The target is BrnT, the toxin component of a type II toxin-antitoxin system from Thermodesulfobacteriota.

Target sequence: MDIWHTLNGFDFVWDEKKARKNLISHNISFEEACEVFFDPFYKLEDASRHGEERRGLIGYSESGRMLYVVSVEKGDEAWRIVSARKAVKKERRQYEEENDFV

Starting nanobody, numbered sequentially along the chain: QVQLQESGGGLVQPGGSLRLSCAASGLGDSKFGAGWFRQAPGKEREFVAMIDASGSFTDYADSVKGRFTISRDNGKNTVYLQMDSLKPEDTAVYYCAARGFSPSPSEYFDSELSWGQGTQVTVSS

Co-folded model of the target and the binder:
């Protein structure tokens, strides 16, 4: 079942079962994952796999956690949130070095 | 095209205060997030502070925590950096950086960071 969520005028959607599994496994709600889209210094990377285009976002949630959020465009209507986890060291380094403007 | 203009720099004694402003234009009705960076002579540019597009999250470099406060005026598309308890080590050119966010998914990742030209802050006796 698709859940629709609006944050700061942007529309998001996700599968209810995936959101519950992600919350249990990672202690991260998809509502929090959406907050990363509003970090002005987010790092974008390709998260595509075998024929499915996916975008990985590295950035801060409003609670100050650095997350790695995988999303897919749902047409031009919304982002579909697929998964969210805490960023690992490699991703934290990518965010800090490339966004700190050398 | 987003354009940024910093202001509020100057010469101040140690322990003094300054308030920097970053006025953004070219955003239309887009939300934006912003941050401040600084560069001292002979050093690499470093992060100072950021505020996200919602205004709900702020973050600071350890060296300025408790002394600097980032804030925004939603009605004026302007971000501020209040700098208190200034030290000689804070001497630098301060740059504003900002990103506008389009609510259209197809255009969201087309946004780019914009940079101001910088404003000089000098803390000296």
């Amino acid at each position: 079942m698709d859940i629709w969520h609006t944050l700061n005028g942007f529309d998001f959607v996700w599968d209810e079962k995936k959101a519950r599994k992600n919350l249990i496994s990672h202690n991260i709600s998809f509502e929090e994952a959406c907050e990363v889209f509003f970090d002005p210094f987010y790092k974008l990377e390709d998260a595509s796999r075998h024929g499915e285009e996916r975008r990985g976002l590295i950035g801060y949630s409003e609670s100050g956690r650095m997350l790695y959020v995988v999303s897919v465009e749902k047409g031009d209507e919304a982002w579909r949130i697929v998964s969210a986890r805490k960023a690992v060291k490699k991703e934290r380094r990518q965010y800090e070095e490339e966004n700190d403007f050398v | 095209q987003v354009q940024l203009q910093e202001s509020g720099g100057g010469l101040v004694q140690p322990g003094g205060s300054l308030r920097l402003s970053c006025a953004a234009s070219g955003l239309g009705d887009s939300k934006f997030g912003a941050g401040w960076f600084r560069q001292a002579p002979g050093k690499e540019r470093e992060f100072v502070a950021m505020i996200d597009a919602s205004g709900s999250f702020t973050d600071y470099a350890d060296s300025v925590k408790g002394r600097f406060t980032i804030s925004r005026d939603n009605g004026k598309n302007t971000v501020y950096l209040q700098m208190d308890s200034l030290k000689p080590e804070d001497t630098a050119v301060y740059y504003c950086a900002a990103r506008g966010f389009s609510p259209s998914p197809s255009e969201y990742f087309d946004s780019e960071l914009s940079w101001g030209q910088g404003t000089q802050v000098t803390v000296s006796s």

All structures and changes in binding described here are computed, not measured.

The first design makes two CDR3 mutations, P105→N and Y108→I. P105 rests on target D76, E77, A78 and W79, while Y108 packs against target F10, F37, Y42 and W79 and hydrogen-bonds to the F37 backbone. Predicted affinity is compromised, so the starting nanobody remains the current lead. N105 only grazes target F10. I108 keeps much of the aromatic packing but loses Y42 and, lacking a hydroxyl, the hydrogen bond. Either loss could account for the decline.

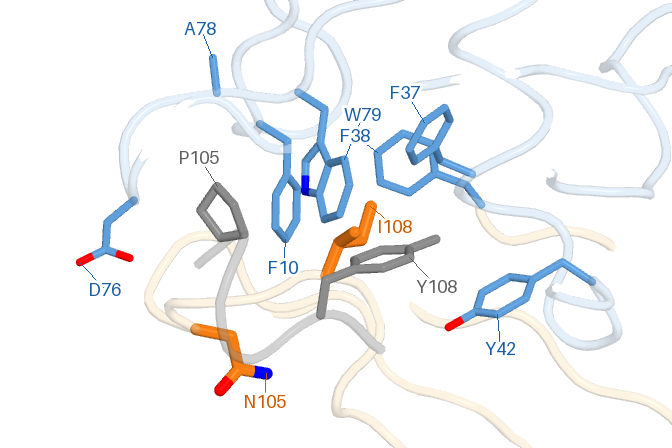
Binder Y108→I and P105→N near target F10, F37, Y42 and W79, with old side chains gray, new ones orange and target residues blue. Dashes in these pictures mark polar contacts in a single prediction; the description keeps to bonds found in a majority of the models.

Next come S54→K in CDR2, where the serine hydrogen-bonds to target E62, and P103→R in CDR3, where the proline lies against target F10. Modelled binding is diminished. Despite its complementary charge, K54 leaves E62 and bonds to target N8, while R103 stays on F10. Binder A53 also loses its backbone bond to target F38, suggesting that the long lysine unsettles the CDR2 turn.

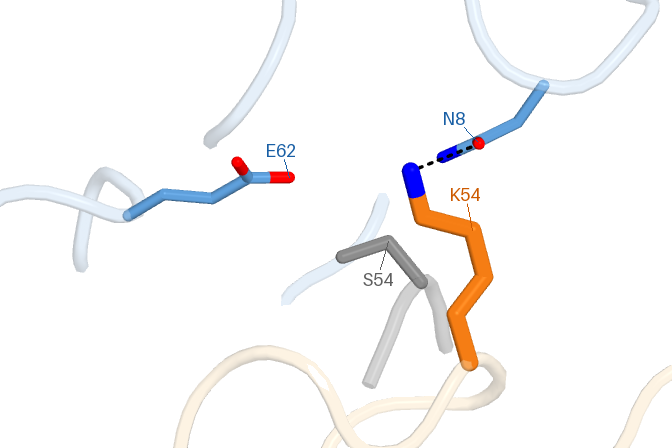
Binder S54→K with target N8 and E62.

S54→D and Y108→T replace the serine bonded to target E62 and the tyrosine seated among the target's aromatics. The predicted outlook is strongly negative, and no reliable binding pose emerges. Aspartate would put a negative charge beside E62, and threonine is probably too small to fill the tyrosine's place.

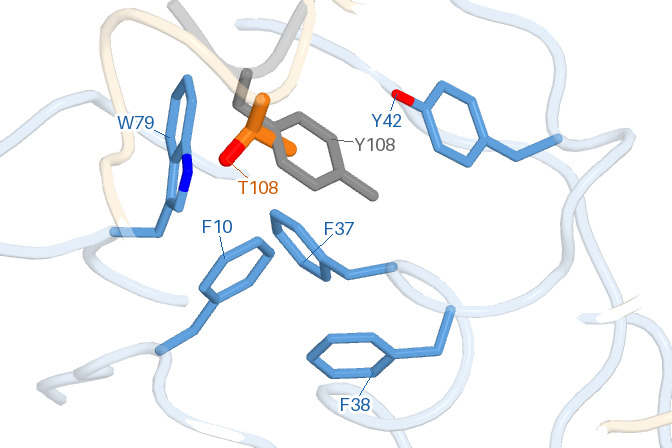
Binder Y108→T with target F10, F37, F38, Y42 and W79.

G33→W in CDR1 is paired with S106→H in CDR3. The glycine only brushes target P40, and the serine is marginally in touch with target E73 and D76. Predicted affinity is severely compromised. The complex cannot be modelled with confidence, so any reason is an inference, but a glycine this near the target may leave no room for an indole ring.

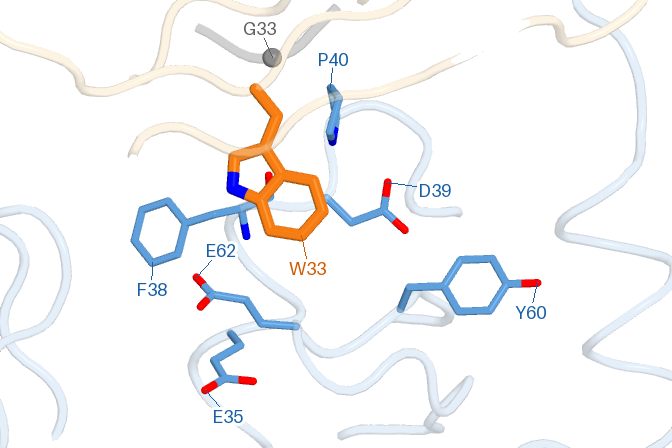
Binder G33→W with target F38, D39, P40 and nearby residues.

D52→M changes a CDR2 aspartate that sits close to the like-charged target E62, and S111→G trims a CDR3 serine that skims target Y42. Computed binding is enhanced, and this design becomes the current lead. M52 packs against target D39, Y60, S61 and E62, while G111 makes no lasting contact. The surroundings adjust too: binder M50 trades target P40 for Y60 and F101, framework F47 gains a backbone bond to target D100, and binder A53 leaves target F38. Replacing a repulsive charge with a flexible nonpolar chain is the likeliest explanation, although the mutations are not tested separately.

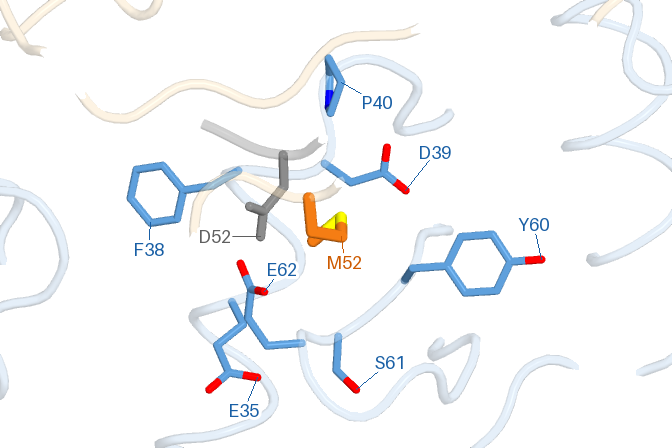
Binder D52→M with target D39, Y60, S61, E62 and nearby residues.

On this new background, G35→W and S102→M enlarge a CDR1 glycine at the fringe of target F41 and a CDR3 serine at the fringe of target F10. The outlook for binding is predicted to be much poorer, with no dependable pose. Position 35 usually points toward the base of CDR3, so tryptophan may crowd both that loop and F41.

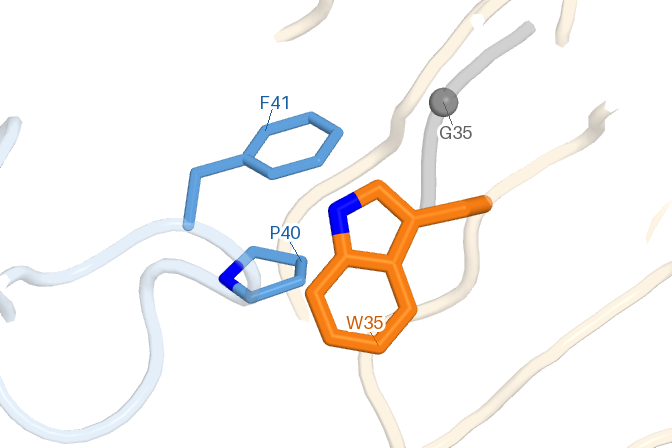
Binder G35→W with target P40 and F41.

G35→D revisits that glycine, together with L113→V, which shortens a CDR3 leucine packed against target F41. Predicted affinity falls sharply, and again the nanobody finds no convincing placement. A carboxylate would be costly to bury beside a phenyl ring, and valine may not reach as far as leucine.

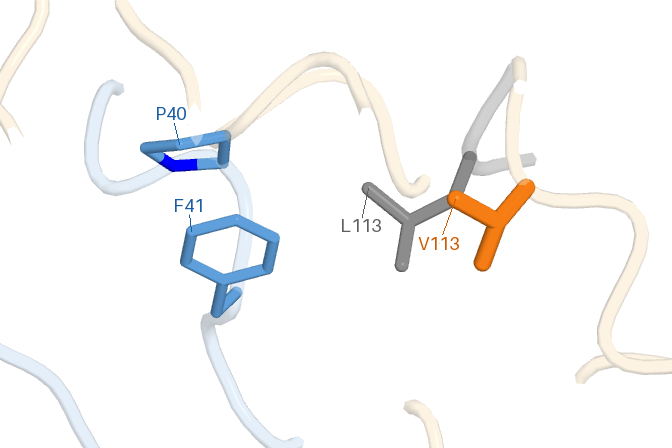
Binder L113→V, laid onto the earlier design's pose, with target P40 and F41.

The next design combines F57→P and P105→E. In CDR2, F57 covers target Y60, E62 and G64, and in CDR3, P105 lies along target D76 to W79. Modelled binding is greatly diminished, and the pose is uncertain. Proline removes a broad ring and may distort the end of the CDR2 hairpin, while glutamate would face the acidic target D76 and E77.

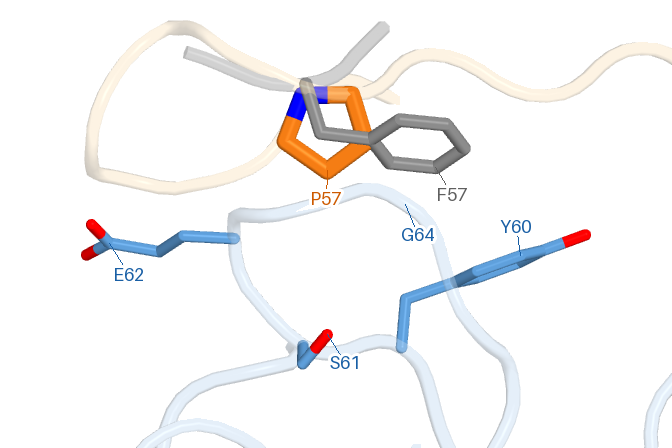
Binder F57→P with target Y60, S61, E62 and G64.

F101→Y and L113→A both fall in CDR3. In the current lead, binder F101 packs against target F10 and F38, and L113 against target F41. The computed outlook is strongly unfavorable. Y101 keeps F10 but loses F38, and A113 gives up F41, barely reaching target P40. Binder F47 also loses its bond to target D100. The added hydroxyl may fit poorly on this nonpolar patch, but as with valine, shortening L113 could be enough to explain the result.

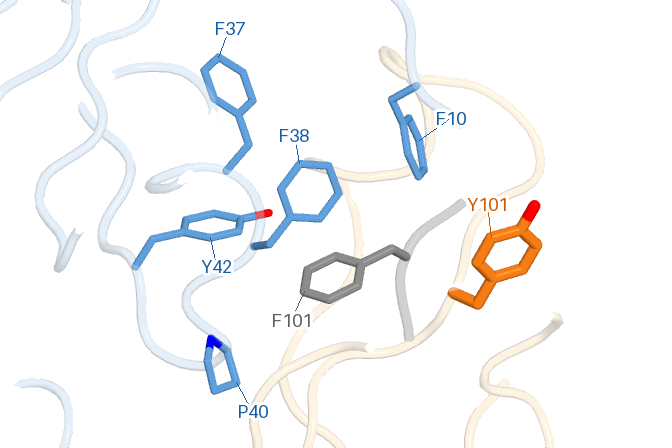
Binder F101→Y with target F10, F37, F38, P40 and Y42.

G33→S and G55→D give side chains to a CDR1 glycine lightly touching target F38 and P40 and a CDR2 glycine lightly touching target E62. Predicted affinity is heavily compromised. S33 presses on P40, D55 has no stable partner, and binder F47 comes away from target D100 and F101. Even serine may be enough to shift the docking angle, and aspartate brings negative charge back toward E62.

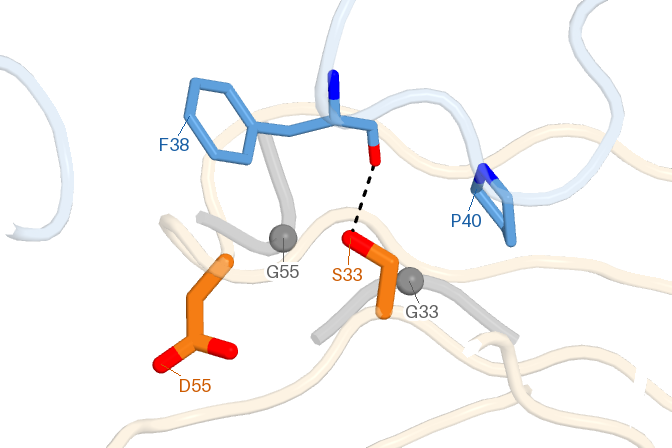
Binder G33→S and G55→D with target F38 and P40.

Here S54→P and S106→G are examined. In the current lead, S54 bonds to target E62 through both backbone and side chain, while S106 bonds to target E73 and D76 through its backbone and to D76 through its hydroxyl. Binding is predicted to weaken. P54, which has no amide hydrogen to donate, rests on target N8, although the backbone of binder residues 55 to 57 picks up E62. G106 loses steady contact, and binder S104 lets go of D76. With CDR2 partly compensating, the loosened CDR3 may be the greater cost.

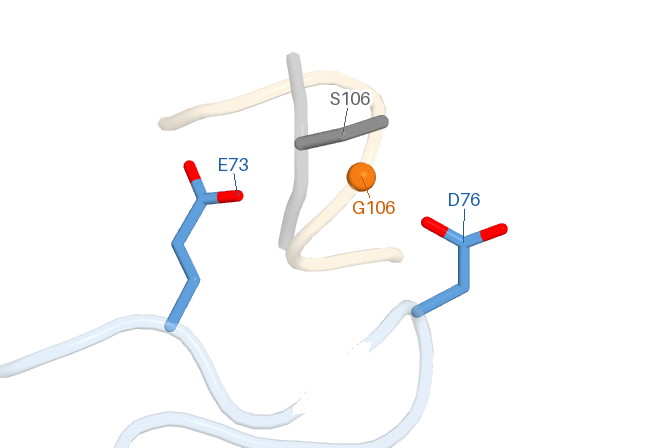
Binder S106→G with target E73 and D76.

D29→G and G33→K are both in CDR1, where D29 has no consistent target contact and G33 skirts target F38 and P40. The predicted outlook is very poor, and no trustworthy pose is found. Lysine, like tryptophan and serine, may simply take up too much room at position 33, though glycine at 29 could also loosen the loop.

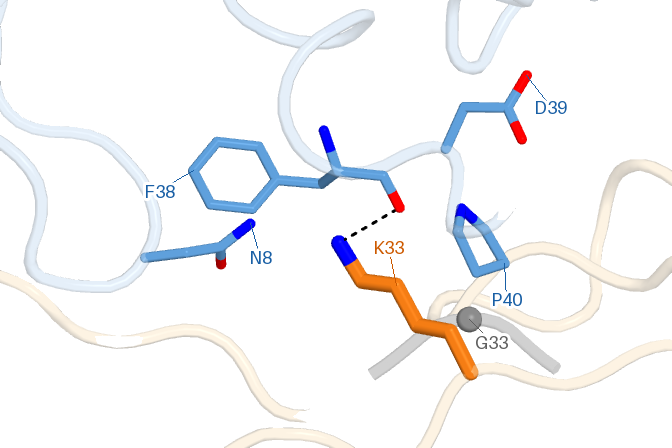
Binder G33→K with target N8, F38, D39 and P40.

A34→P alters a CDR1 alanine at the edge of target P40 and F41, and F57→L replaces the ring lying over target Y60, E62 and G64. Computed affinity drops steeply. P34 makes no sustained contact, and L57 keeps Y60 and G64 but loses E62. Binder F47 moves from target D100 and F101 to E96, and binder M50 leaves Y60. So broad a rearrangement may reflect proline disturbing the strand beneath the interface, as well as the smaller side chain at 57.

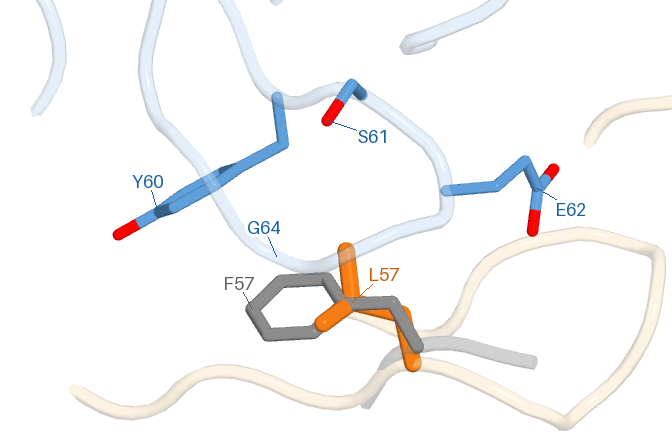
Binder F57→L with target Y60, S61, E62 and G64.

G35→L and P103→E change residues that, in the current lead, only just reach target F41 and F10, respectively. Modelled binding is much diminished. L35 does pack against target P40 and F41, but E103 has no steady contact, and the bonds from binder F47 to target D100 and from binder S104 to target D76 disappear. Leucine probably gains its contacts by displacing its neighbors, consistent with the other substitutions at 35. Losing proline may also relax the CDR3 loop.

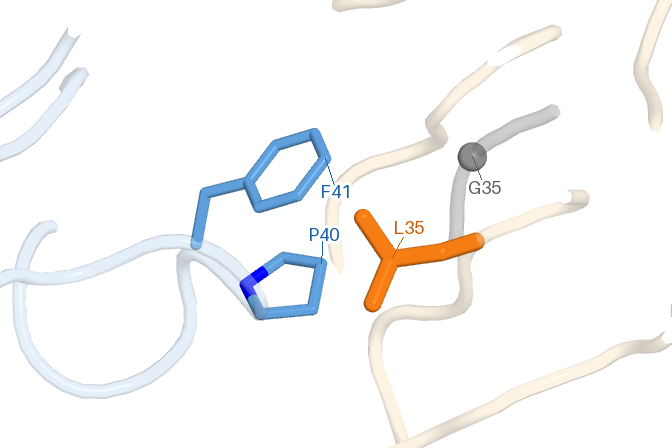
Binder G35→L with target P40 and F41.

R99→I and S106→K both affect CDR3. R99 packs against target P40 and Y42 and hydrogen-bonds to the P40 backbone, and S106 bonds to target E73 and D76. The binding outlook is computed to be far worse. I99 preserves the packing but cannot make the hydrogen bond, K106 engages neither acidic residue, and binder F47 loses target D100 and F101. Both sites seem to depend on precisely placed hydrogen bonds, which neither nonpolar bulk nor an opposite charge replaces.

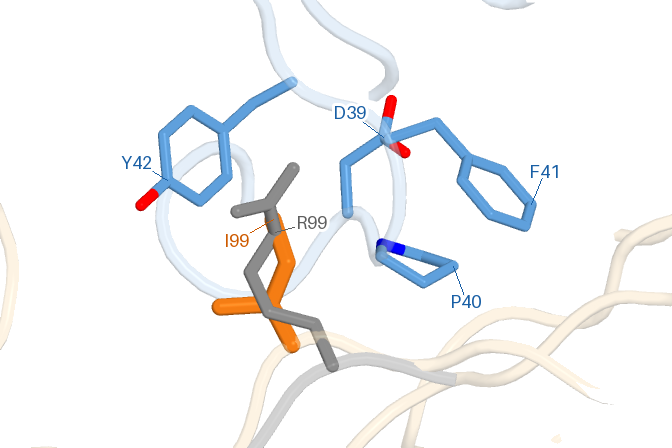
Binder R99→I with target D39, P40, F41 and Y42.

S54→G and P105→Y return to the serine bonded to target E62 and the proline resting on target D76 to W79. Predicted affinity is improved, making this the current lead. G54 keeps the backbone bond to E62, and the backbones of binder G55 and S56 join in, suggesting that glycine lets the turn cradle the carboxylate. Y105 retains the proline's contacts, adds packing on target F10 and a hydrogen bond to the target D11 backbone, and bonds to D76 through its own backbone. The hydroxyls of binder S56 and S106 give up their bonds, apparently at tolerable cost. Tyrosine seems to offer reach and flat surface that asparagine and glutamate lack, but either mutation may contribute.

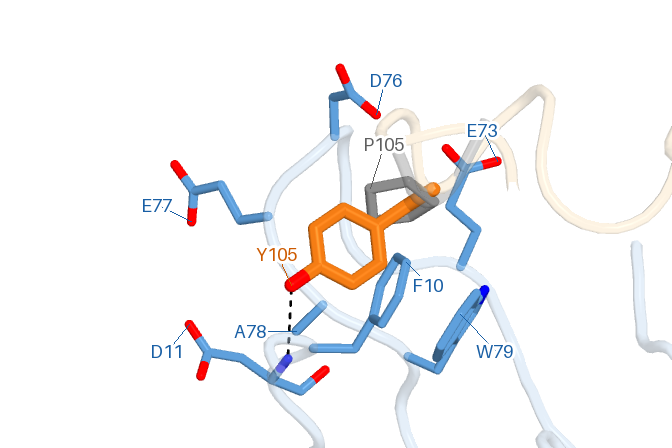
Binder P105→Y with target F10, D11, D76, W79 and nearby residues.

S30→R lengthens a CDR1 serine that glances off target N8, and G111→S restores the starting residue at a CDR3 position with no steady contact. Binding is predicted to be enhanced, and both mutations are kept. R30 hydrogen-bonds to the target N8 backbone and lies along G9 and F10, while S111 again only skims target Y42. The contacts point to arginine, whose long chain can pack while its tip donates a hydrogen bond, though serine may also steady CDR3.

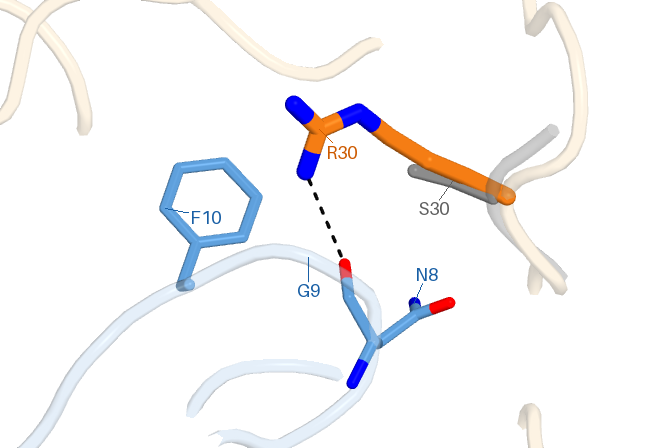
Binder S30→R with target N8, G9 and F10.

This design is the best overall. It differs from the start by S30→R, D52→M, S54→G and P105→Y, has a confidently modelled interface, and is predicted to bind far better.

Final sequence: QVQLQESGGGLVQPGGSLRLSCAASGLGDRKFGAGWFRQAPGKEREFVAMIMAGGSFTDYADSVKGRFTISRDNGKNTVYLQMDSLKPEDTAVYYCAARGFSPSYSEYFDSELSWGQGTQVTVSS

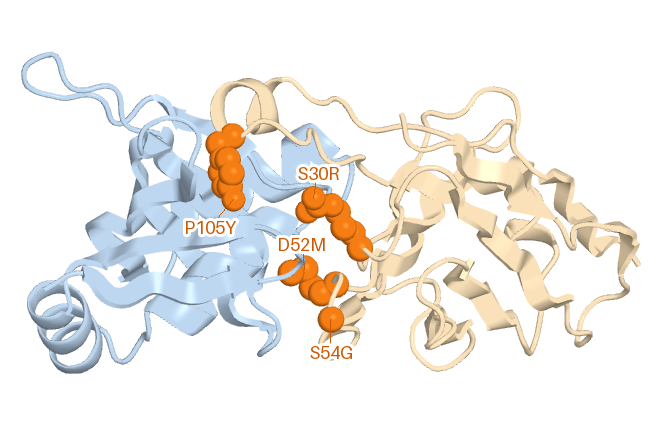
The whole final complex, with the target pale blue, the binder pale orange and side chains that differ from the start as orange spheres.

The predictions favor a binder that covers the target's aromatic surface with large side chains. Binder F101, Y105, Y108 and F109 together engage target F10, F37, F38, Y42 and W79, with both tyrosines also bonding to target backbone. Target P40 and F41 are served by binder F37, M50, a full-length leucine at 113 and the hydrogen-bonding R99. At the edges, binder F47 meets target D100 and F101, and a long donor at binder position 30 reaches target N8 to F10.

The target's acidic patches appear to prefer neutral hydrogen-bond donors. Target E62 suits the backbone of a glycine-rich CDR2 turn flanked by M52 and F57, while target E73 and D76 suit the small serines at binder 104 and 106.

Since mutations come in pairs, the cautions are inferences. The predictions argue against acidic residues at binder 52, 54, 55 and 105, lysine at 54 or 106, proline at 34, 54 or 57, and smaller side chains at 57, 108 or 113. They consistently favor keeping glycine at 33 and 35, where every substitution tried belongs to a design with much weaker predicted binding.